# Mutational analysis of an antibody Fv against a YcfA-like protein

The surface in question on the YcfA-like protein comprised neighbouring β-strands, their adjoining loops and the edge of a helix, with aliphatic side chains interspersed among charged ones. All structures and binding effects described here were computed, not measured, and may be mistaken.

Target sequence: MPKLPRLTAKEAEKLLFDADFILLRTQGSHRIYLKNEIRVVVPFHSGKIRHPKITKQVIKAIEETNQ

Starting Fv: VH: QVQLQESGPGLVKPSETLSLTCTVSGGSISSNDYAWGWIRQPPGKGLEWIGSIYGGRQTSYNPSLKSRVTISVDTSKNQFSLKMNSMTAADTAVYYCARGQLFTDPESPNRALLGFDYWGQGTLVTVSS VL: QSALTQPPSVSGAPGQRVAISCTGSSASINRRTSVHWYQQLPRTAPKLLIYGKSNRASGVPDRFSGSQSGTSASLVITGLQPEDEADYFCQSYVRSLDARVFGTGTKVTVL

Co-folded model of the target and the binder:
């Protein structure tokens, strides 16, 4: 079990916007965010993000732009 | 295809403000797919990035120029603009506007590489007494 | 400061190979950056030549190649031709500053 917090897509988006990412585009159920040449993709479904890799990628992207 | 054209004064007096406009044709400046940048080149010298605006709202500026530069967008005219305050002789240069294309990095799919793929022809701005 | 250093000039005869270095620091060229290259023909605007270390832009002949290792990048022109006489600029992205930085430029002369 991953020890990272389980996020909804909306919670991940809020963290990205709070870190000054912008929404680049929406492709189907996926939203693509950008800051400082770092691209993050979040699938928008109800409930918690099912794949812990996606939550980890969001957190890592925010940490990498926080320099 | 997409074309960019700089316009503005060729002569600016010291301490005054430069205002340049880039008119974009063959594409929409309001698209979230592109960045719009200003780059300058002093005569006989290299290129210096001034700043860029992405999605009409996210600006980035060269730290050495940041205090006196503003980039803005006018979507009704399909234009973006550069204002640079407190001009000096050191600011004499050819000023280019350019489109920034987001490329996918094949080696790092989580990265979006910003490269300037369309440029205006440039406009010489001379700062003189 | 943050400029990328290039040799001021290189030269070669037609058909020869020339290489242009682009030297930065760990902040300007590292594993998380990808260097672009621009060609500027005399009295014209720059043209994107190589993006993302080694990818040729549309229409660029395969005699142009780019590479990146450590804190440096390189542009190689094989089979040098008279129309390759131009200025060449590398460009990187410094993430901590959210800034694009161009190299000092290299004039390629075809003898």
């Amino acid at each position: 079990m991953p020890k990272l917090p389980r996020l909804t897509a909306k919670e991940a988006e809020k963290l990205l916007f709070d870190a000054d990412f912008i929404l680049l585009r929406t492709q189907g159920s996926h939203r693509i965010y950008l800051k400082n040449e770092i691209r993050v993709v979040v699938p928008f479904h109800s409930g918690k993000i099912r794949h812990p890799k996606i939550t980890k990628q969001v957190i890592k992207a925010i940490e990498e732009t926080n320099q | 295809q997409v074309q960019l054209q700089e316009s503005g004064p060729g002569l600016v007096k010291p301490s005054e403000t430069l205002s340049l406009t880039c008119t974009v044709s063959g594409g929409s400046i309001s698209s979230n797919d592109y960045a719009w940048g200003w780059i300058r080149q002093p005569p006989g010298k290299g290129l210096e990035w001034i700043g860029s605006i992405y999605g009409g709202r996210q600006t980035s500026y060269n730290p050495s120029l940041k205090s006196r530069v503003t980039i803005s967008v006018d979507t009704s005219k399909n234009q973006f603009s550069l204002k640079m305050n407190s001009m000096t002789a050191a600011d004499t240069a050819v000023y280019y506007c350019a489109r920034g294309q987001l490329f996918t990095d094949p080696e790092s799919p989580n990265r979006a590489l910003l490269g300037f793929d369309y440029w205006g022809q440039g406009t010489l701005v001379t700062v003189s007494s | 400061q943050s400029a990328l250093t290039q040799p001021p000039s290189v030269s070669g005869a037609p058909g020869q190979r020339v290489a242009i270095s682009c030297t930065g620091s760990s902040a300007s060229i590292n594993r998380r950056t990808s260097v672009h290259w621009y060609q500027q023909l005399p009295r014209t605007a720059p043209k994107l030549l190589i993006y993302g270390k080694s990818n040729r832009a549309s229409g660029v002949p395969d005699r142009f190649s780019g590479s990146q290792s450590g804190t440096s990048a390189s542009l190689v022109i094989t089979g040098l031709q008279p129309e390759d006489e131009a200025d060449y600029f590398c460009q990187s992205y410094v993430r901590s500053l959210d800034a694009r930085v161009f190299g000092t430029g290299t004039k390629v002369t075809v003898l």

Residues are numbered sequentially along each chain, not by an antibody scheme. The starting Fv, which could not be placed reliably on the target, served as the first working design. Each mutant was built on the current working design and compared with it.

## 1. CDR-H3 and CDR-L3

Heavy-chain Leu102Gly/Leu114His with light-chain Arg95Lys was expected to reduce affinity. Two hydrophobic side chains were replaced while the light-chain charge was conserved, but neither Fv had a dependable pose from which to infer a cause. The starting design was retained.

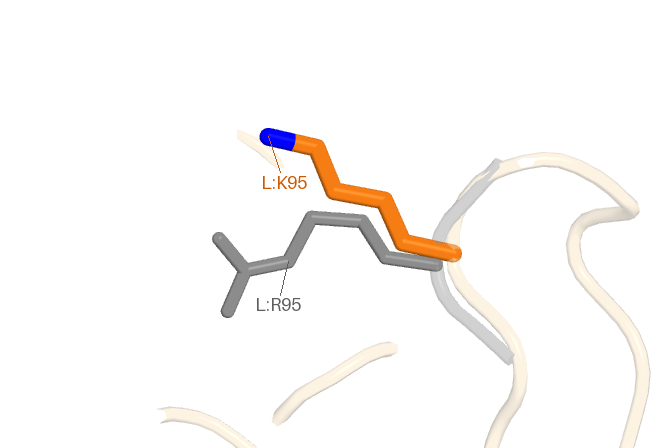
Light-chain Arg95Lys, with the old binder overlaid on the new pose (old side chain gray, new orange; target residues are blue in close-ups, though none is near enough here). Only one of the repeated predictions is pictured each time, with dashes for its possible hydrogen bonds; the discussion ignores those that don't recur across predictions.

## 2. CDR-H1, CDR-H3 and CDR-L3

Combining heavy-chain Asn32Ser/Arg111Tyr/Ala112Pro with light-chain Arg95Ser also lowered the expected affinity. Two positive charges and a backbone NH were removed, but the binding mode remained too uncertain to interpret. The mutant was discarded.

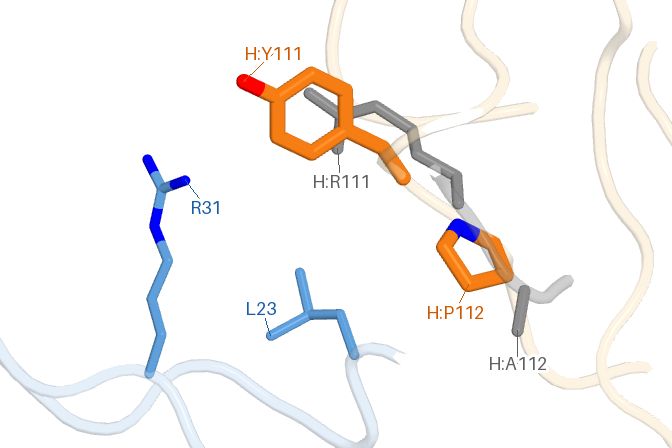
Heavy-chain Arg111Tyr/Ala112Pro near target Leu23 and Arg31, with the old binder overlaid on the new pose.

## 3. CDR-H3 and CDR-L3

Heavy-chain Thr104Leu/Leu114Val with light-chain Arg95Thr/Asp98Asn was expected to enhance affinity and became the working design. A defined pose emerged. Heavy-chain Leu104 lay against target Arg39, while Val114 packed against target Glu37 and hydrogen-bonded to it through the main chain. Light-chain Thr95 grazed target Glu64, and Asn98 hydrogen-bonded to target Asn36. A neutral amide may suit this acidic neighbourhood better than aspartate, although no mutation was isolated.

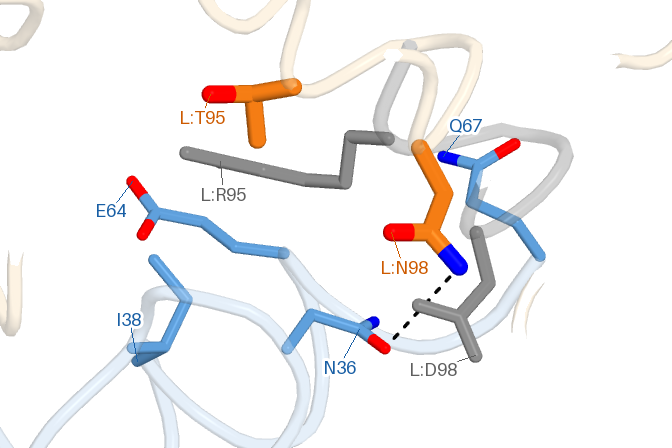
Light-chain Arg95Thr/Asp98Asn with target Asn36, Ile38, Glu64 and Gln67.

## 4. CDR-H1 and CDR-H3

A fall in affinity was expected for heavy-chain Asn32Ser/Val114Leu. Asn32 had packed against target Leu24 and hydrogen-bonded to its backbone, and Val114 had engaged target Glu37. The mutant no longer docked reliably and was dropped. Serine may have been too short, or leucine a poorer fit than the compact valine.

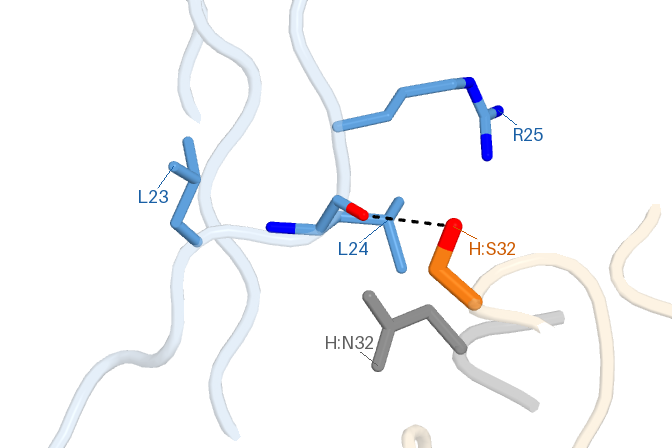
Heavy-chain Asn32Ser beside target Leu23, Leu24 and Arg25.

## 5. CDR-H2 and CDR-L3

Heavy-chain Gly55Ala with light-chain Ala99Leu raised the expected affinity, and both mutations were carried forward. The added methyl of Ala55 just reached target Ile22, whereas light-chain position 99 made no persistent contact in either form. Heavy-chain Arg111 switched its salt bridge from target Glu64 to Glu37, also bonding to the latter's backbone. The benefit may have come indirectly, through loop conformation.

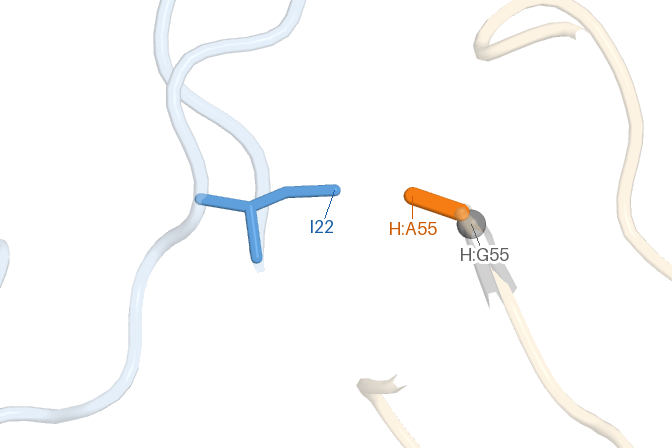
Heavy-chain Gly55Ala beside target Ile22.

## 6. CDR-H3 and CDR-L1

Heavy-chain Leu113His with light-chain Arg32Asn was expected to enhance affinity and gave the next working design. Position 113 only skimmed target Glu37 before and after, and light-chain position 32 had no stable contact, so neither directly explained the gain. Elsewhere, heavy-chain Arg57 acquired a hydrogen bond to the target Leu23 backbone, and Arg111 returned from target Glu37 to Glu64.

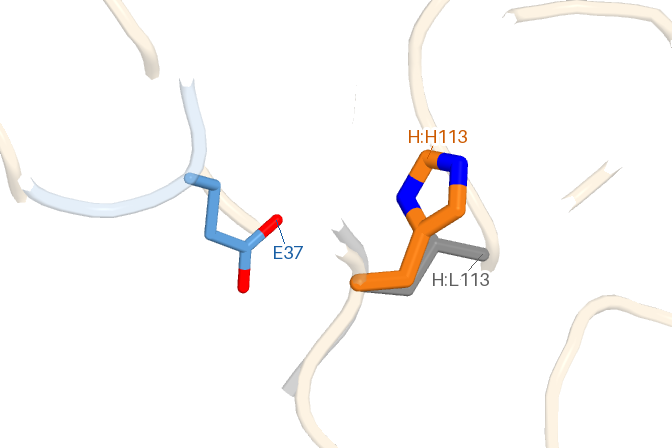
Heavy-chain Leu113His beside target Glu37.

## 7. CDR-H3 and CDR-L3

Heavy-chain Leu104Tyr with light-chain Tyr93Glu was expected to reduce affinity sharply and was rejected. Tyr104 still rested on target Arg39. Light-chain Tyr93, however, had packed against target Glu37, and its replacement brought two carboxylates together, making repulsion a likely contributor. Heavy-chain Arg57 and Arg111 also lost their bonds to target Leu23 and Glu64, respectively.

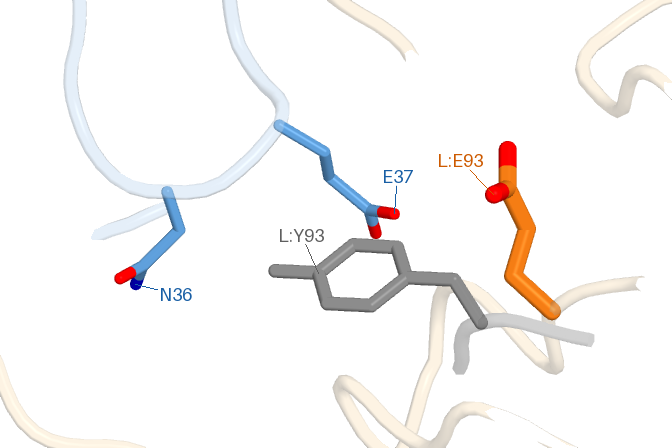
Light-chain Tyr93Glu with target Asn36 and Glu37.

## 8. CDR-H1 and CDR-H3

A large loss of affinity was expected from heavy-chain Asp33Tyr/Ala112Asp, which was not kept. Tyr33 replaced a salt bridge to target Arg25 with packing alone. Ala112 had shared a main-chain hydrogen bond with target Glu37 and touched target Arg39; Asp112 instead placed a like charge beside Glu37. Heavy-chain Tyr54 and Leu102 gained contacts, but these apparently could not offset the poorer charge pairing and the loss of other CDR-H3 contacts with target Ile38 and Arg39.

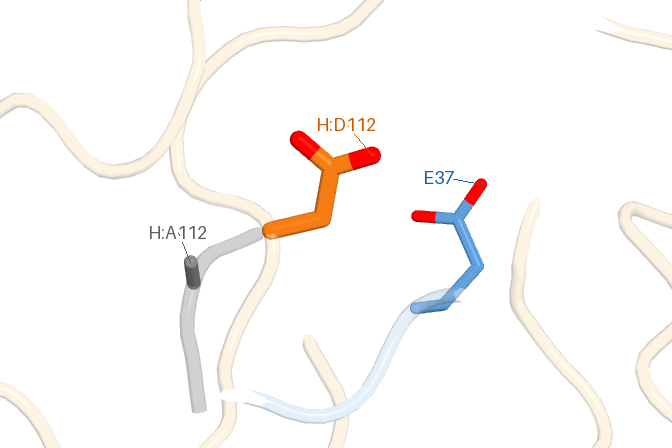
Heavy-chain Ala112Asp near target Glu37, with the old binder overlaid on the new pose.

## 9. CDR-H3

Heavy-chain Leu104Gln/Asn110Tyr left the expected affinity essentially unchanged, and the working design stood. Gln104 added a hydrogen bond to target Arg39. Tyr110 preserved the main-chain bond to that arginine and reached target Gln57. These gains may have been cancelled by the contacts that heavy-chain Asn32, Asp33 and Arg57 lost along target Leu23 to Arg25.

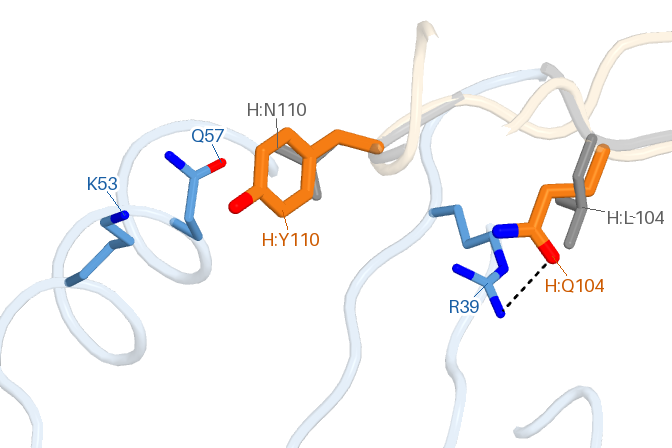
Heavy-chain Leu104Gln/Asn110Tyr with target Arg39, Lys53 and Gln57.

## 10. CDR-H2 and CDR-L3

For heavy-chain Arg57Trp with light-chain Tyr93Asn, the expected affinity dropped steeply. Trp57 packed against target Ile22 but gave up the arginine's hydrogen bond to the target Leu23 backbone. Light-chain Asn93 kept contact with target Glu37 and added a hydrogen bond. Heavy-chain Asn32 and Gln58 lost their bonds to the backbone of target Leu24 and Leu34, suggesting that the new contacts were poor compensation for strand recognition. Neither mutation was adopted.

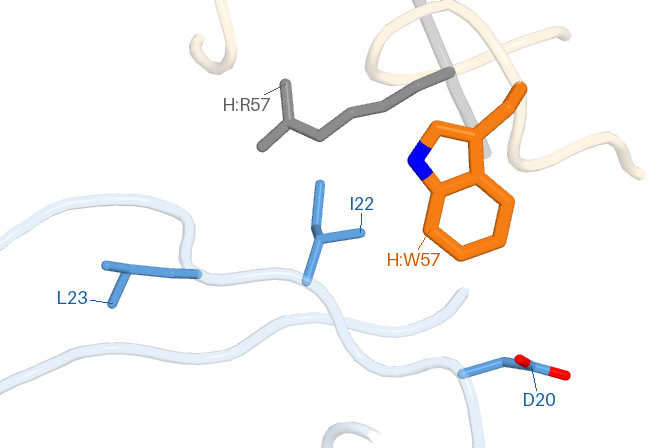
Heavy-chain Arg57Trp with target Asp20, Ile22 and Leu23.

## 11. CDR-H2 and CDR-H3

Heavy-chain Thr59Ile/Leu104Thr/Ala112Ile was expected to enhance affinity and became the working design. Ile112 kept alanine's main-chain bond to target Glu37 while extending its packing from target Arg39 to Leu34 and Glu37. Filling this space with a branched hydrocarbon plausibly helped, though it was not tested alone. Thr104 maintained contact with target Arg39, position 59 still had no steady partner, and heavy-chain Ser60 gained a hydrogen bond to target Asn36.

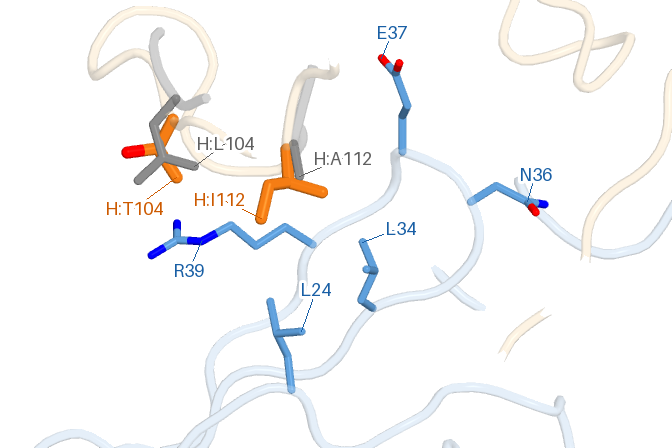
Heavy-chain Leu104Thr/Ala112Ile with target Leu24, Leu34, Asn36, Glu37 and Arg39.

## 12. CDR-H1, CDR-H2 and CDR-H3

Affinity was expected to decline with heavy-chain Asn32Ser/Ala55Gly/Ile112Ala, so the larger residues stayed. Ser32 still touched target Leu24 but lacked the hydrogen bonds to Leu24 and Arg25. Ala112 surrendered packing against target Leu34 and Glu37. Position 55 brushed target Ile22 and Leu24 either way, making the other two mutations the likelier causes.

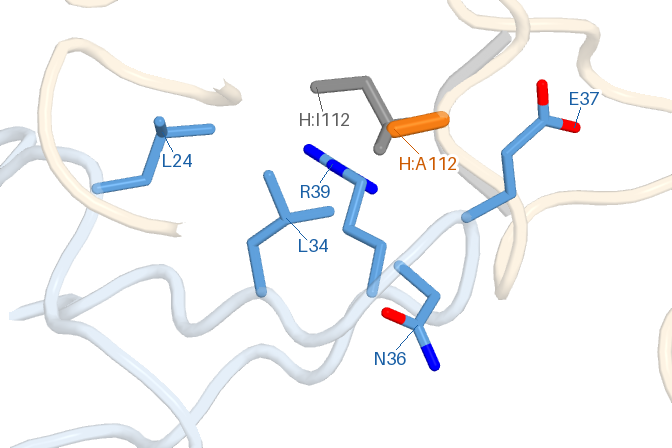
Heavy-chain Ile112Ala with target Leu24, Leu34, Asn36, Glu37 and Arg39.

## 13. CDR-H2 and CDR-H3

Heavy-chain Ala55Thr/Leu102Glu was expected to reduce affinity greatly and was set aside. Glu102 formed a salt bridge with target Arg25 at the cost of leucine's packing against target Leu24, and Thr55 lost alanine's light contacts. Heavy-chain Asn32 also disengaged from target Leu24, as did Tyr54 from target Asn36. Covering the target leucine appeared more valuable than another ion pair.

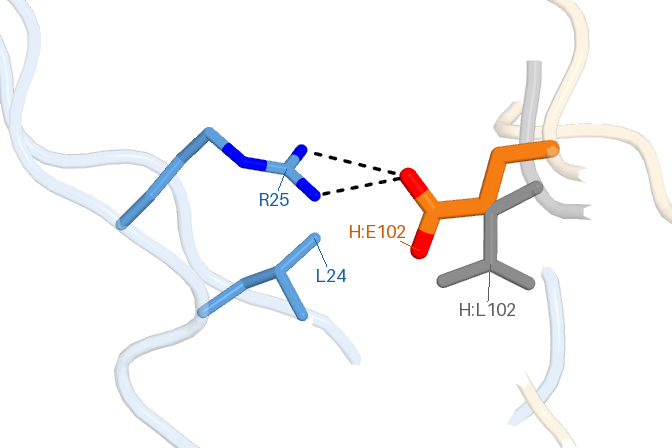
Heavy-chain Leu102Glu with target Leu24 and Arg25.

## 14. CDR-H2 and CDR-L3

Heavy-chain Tyr54Asn with light-chain Arg100Gly caused a severe drop in expected affinity and was discarded. The tyrosine had covered target Leu34 and Asn36, and the arginine had formed a salt bridge with target Glu37. Without them no credible pose remained, suggesting that at least one served as an anchor.

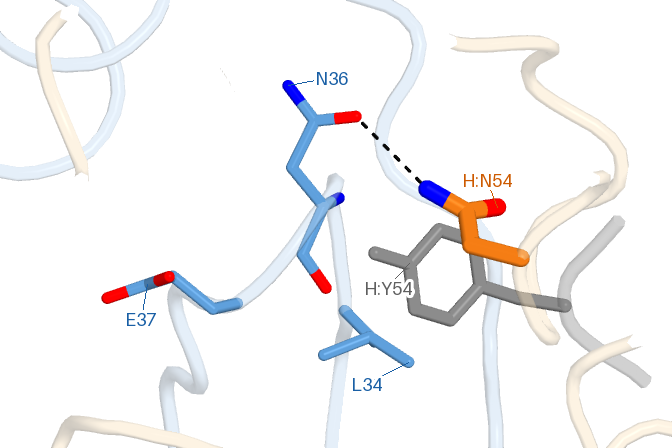
Heavy-chain Tyr54Asn with target Leu34, Asn36 and Glu37.

## 15. CDR-H2 and CDR-H3

Much weaker affinity was expected for heavy-chain Ser60Arg/Thr104Gln, which was rejected. Position 60 still hydrogen-bonded to target Asn36 and position 104 still packed against target Arg39, so the contacts did not account for the loss.

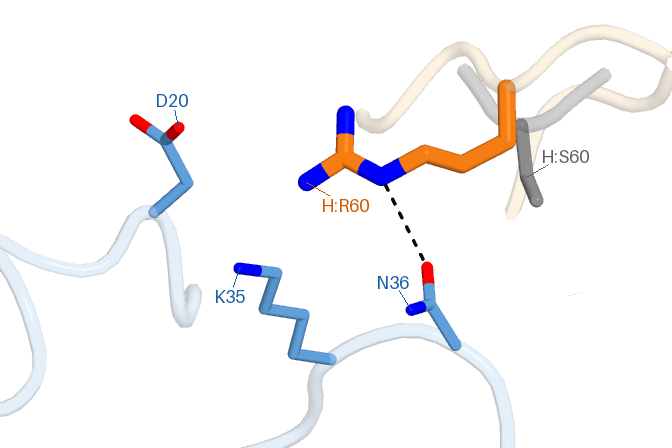
Heavy-chain Ser60Arg with target Asp20, Lys35 and Asn36.

## 16. CDR-H3 and CDR-L3

Heavy-chain Thr104Val/Arg111Ser with light-chain Thr95Phe was expected to reduce affinity and was not retained. Val104 preserved contact with target Arg39, and light-chain Phe95 extended its packing from target Ile38 to Glu37. Ser111, however, only grazed the target, forfeiting arginine's packing against target Ile38 and salt bridge with target Glu64. This probably outweighed the added aromatic contact.

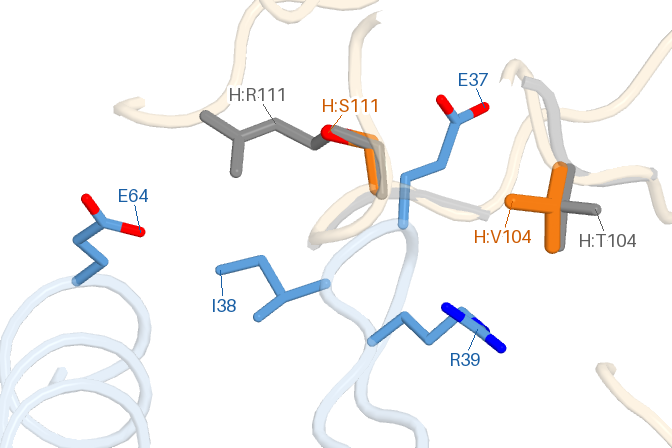
Heavy-chain Thr104Val/Arg111Ser with target Glu37, Ile38, Arg39 and Glu64.

## Final design and interface preferences

Mutant 11 was the best design, with an expected affinity far above that of the starting Fv and a moderately confident interface. It carried heavy-chain Gly55Ala/Thr59Ile/Ala112Ile/Leu113His/Leu114Val and light-chain Arg32Asn/Arg95Thr/Asp98Asn/Ala99Leu, with heavy-chain position 104 restored to threonine.

Final Fv: VH: QVQLQESGPGLVKPSETLSLTCTVSGGSISSNDYAWGWIRQPPGKGLEWIGSIYAGRQISYNPSLKSRVTISVDTSKNQFSLKMNSMTAADTAVYYCARGQLFTDPESPNRIHVGFDYWGQGTLVTVSS VL: QSALTQPPSVSGAPGQRVAISCTGSSASINRNTSVHWYQQLPRTAPKLLIYGKSNRASGVPDRFSGSQSGTSASLVITGLQPEDEADYFCQSYVTSLNLRVFGTGTKVTVL

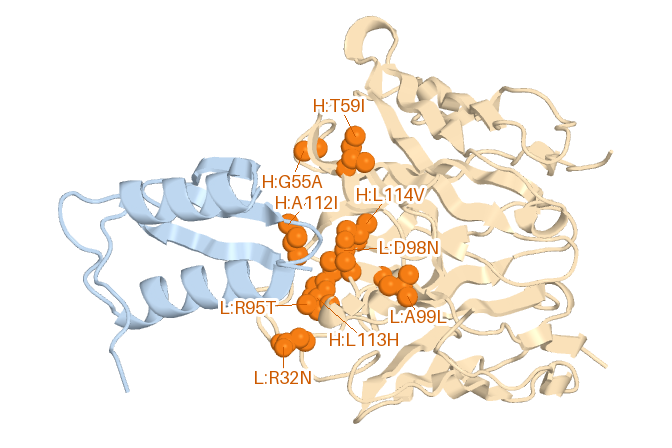
The final complex, with the target pale blue, the binder pale orange and side chains differing from the start as orange spheres.

Along target Ile22 to Arg25, the predictions favored hydrogen bonds to the backbone from heavy-chain Asn32 and Arg57, hydrophobic cover of Leu24 by heavy-chain Leu102, and an acid, heavy-chain Asp33, opposite Arg25.

Across target Leu34 to Arg39, they favored aromatic and branched packing from heavy-chain Tyr54, Ile112 and Val114 and light-chain Tyr93. Neutral polar residues (heavy-chain Gln58 and Ser60, light-chain Asn98) bonded to target Asn36, while the CDR-H3 main chain bonded to target Glu37 and Arg39. Light-chain Arg100 and heavy-chain Arg111 supplied positive charge opposite target Glu37 and Glu64, respectively.

Although mutations were always tested in combination, the predictions argued against placing acids beside target Glu37, shortening these contact residues, or trading backbone hydrogen bonds and leucine packing for new contacts nearby.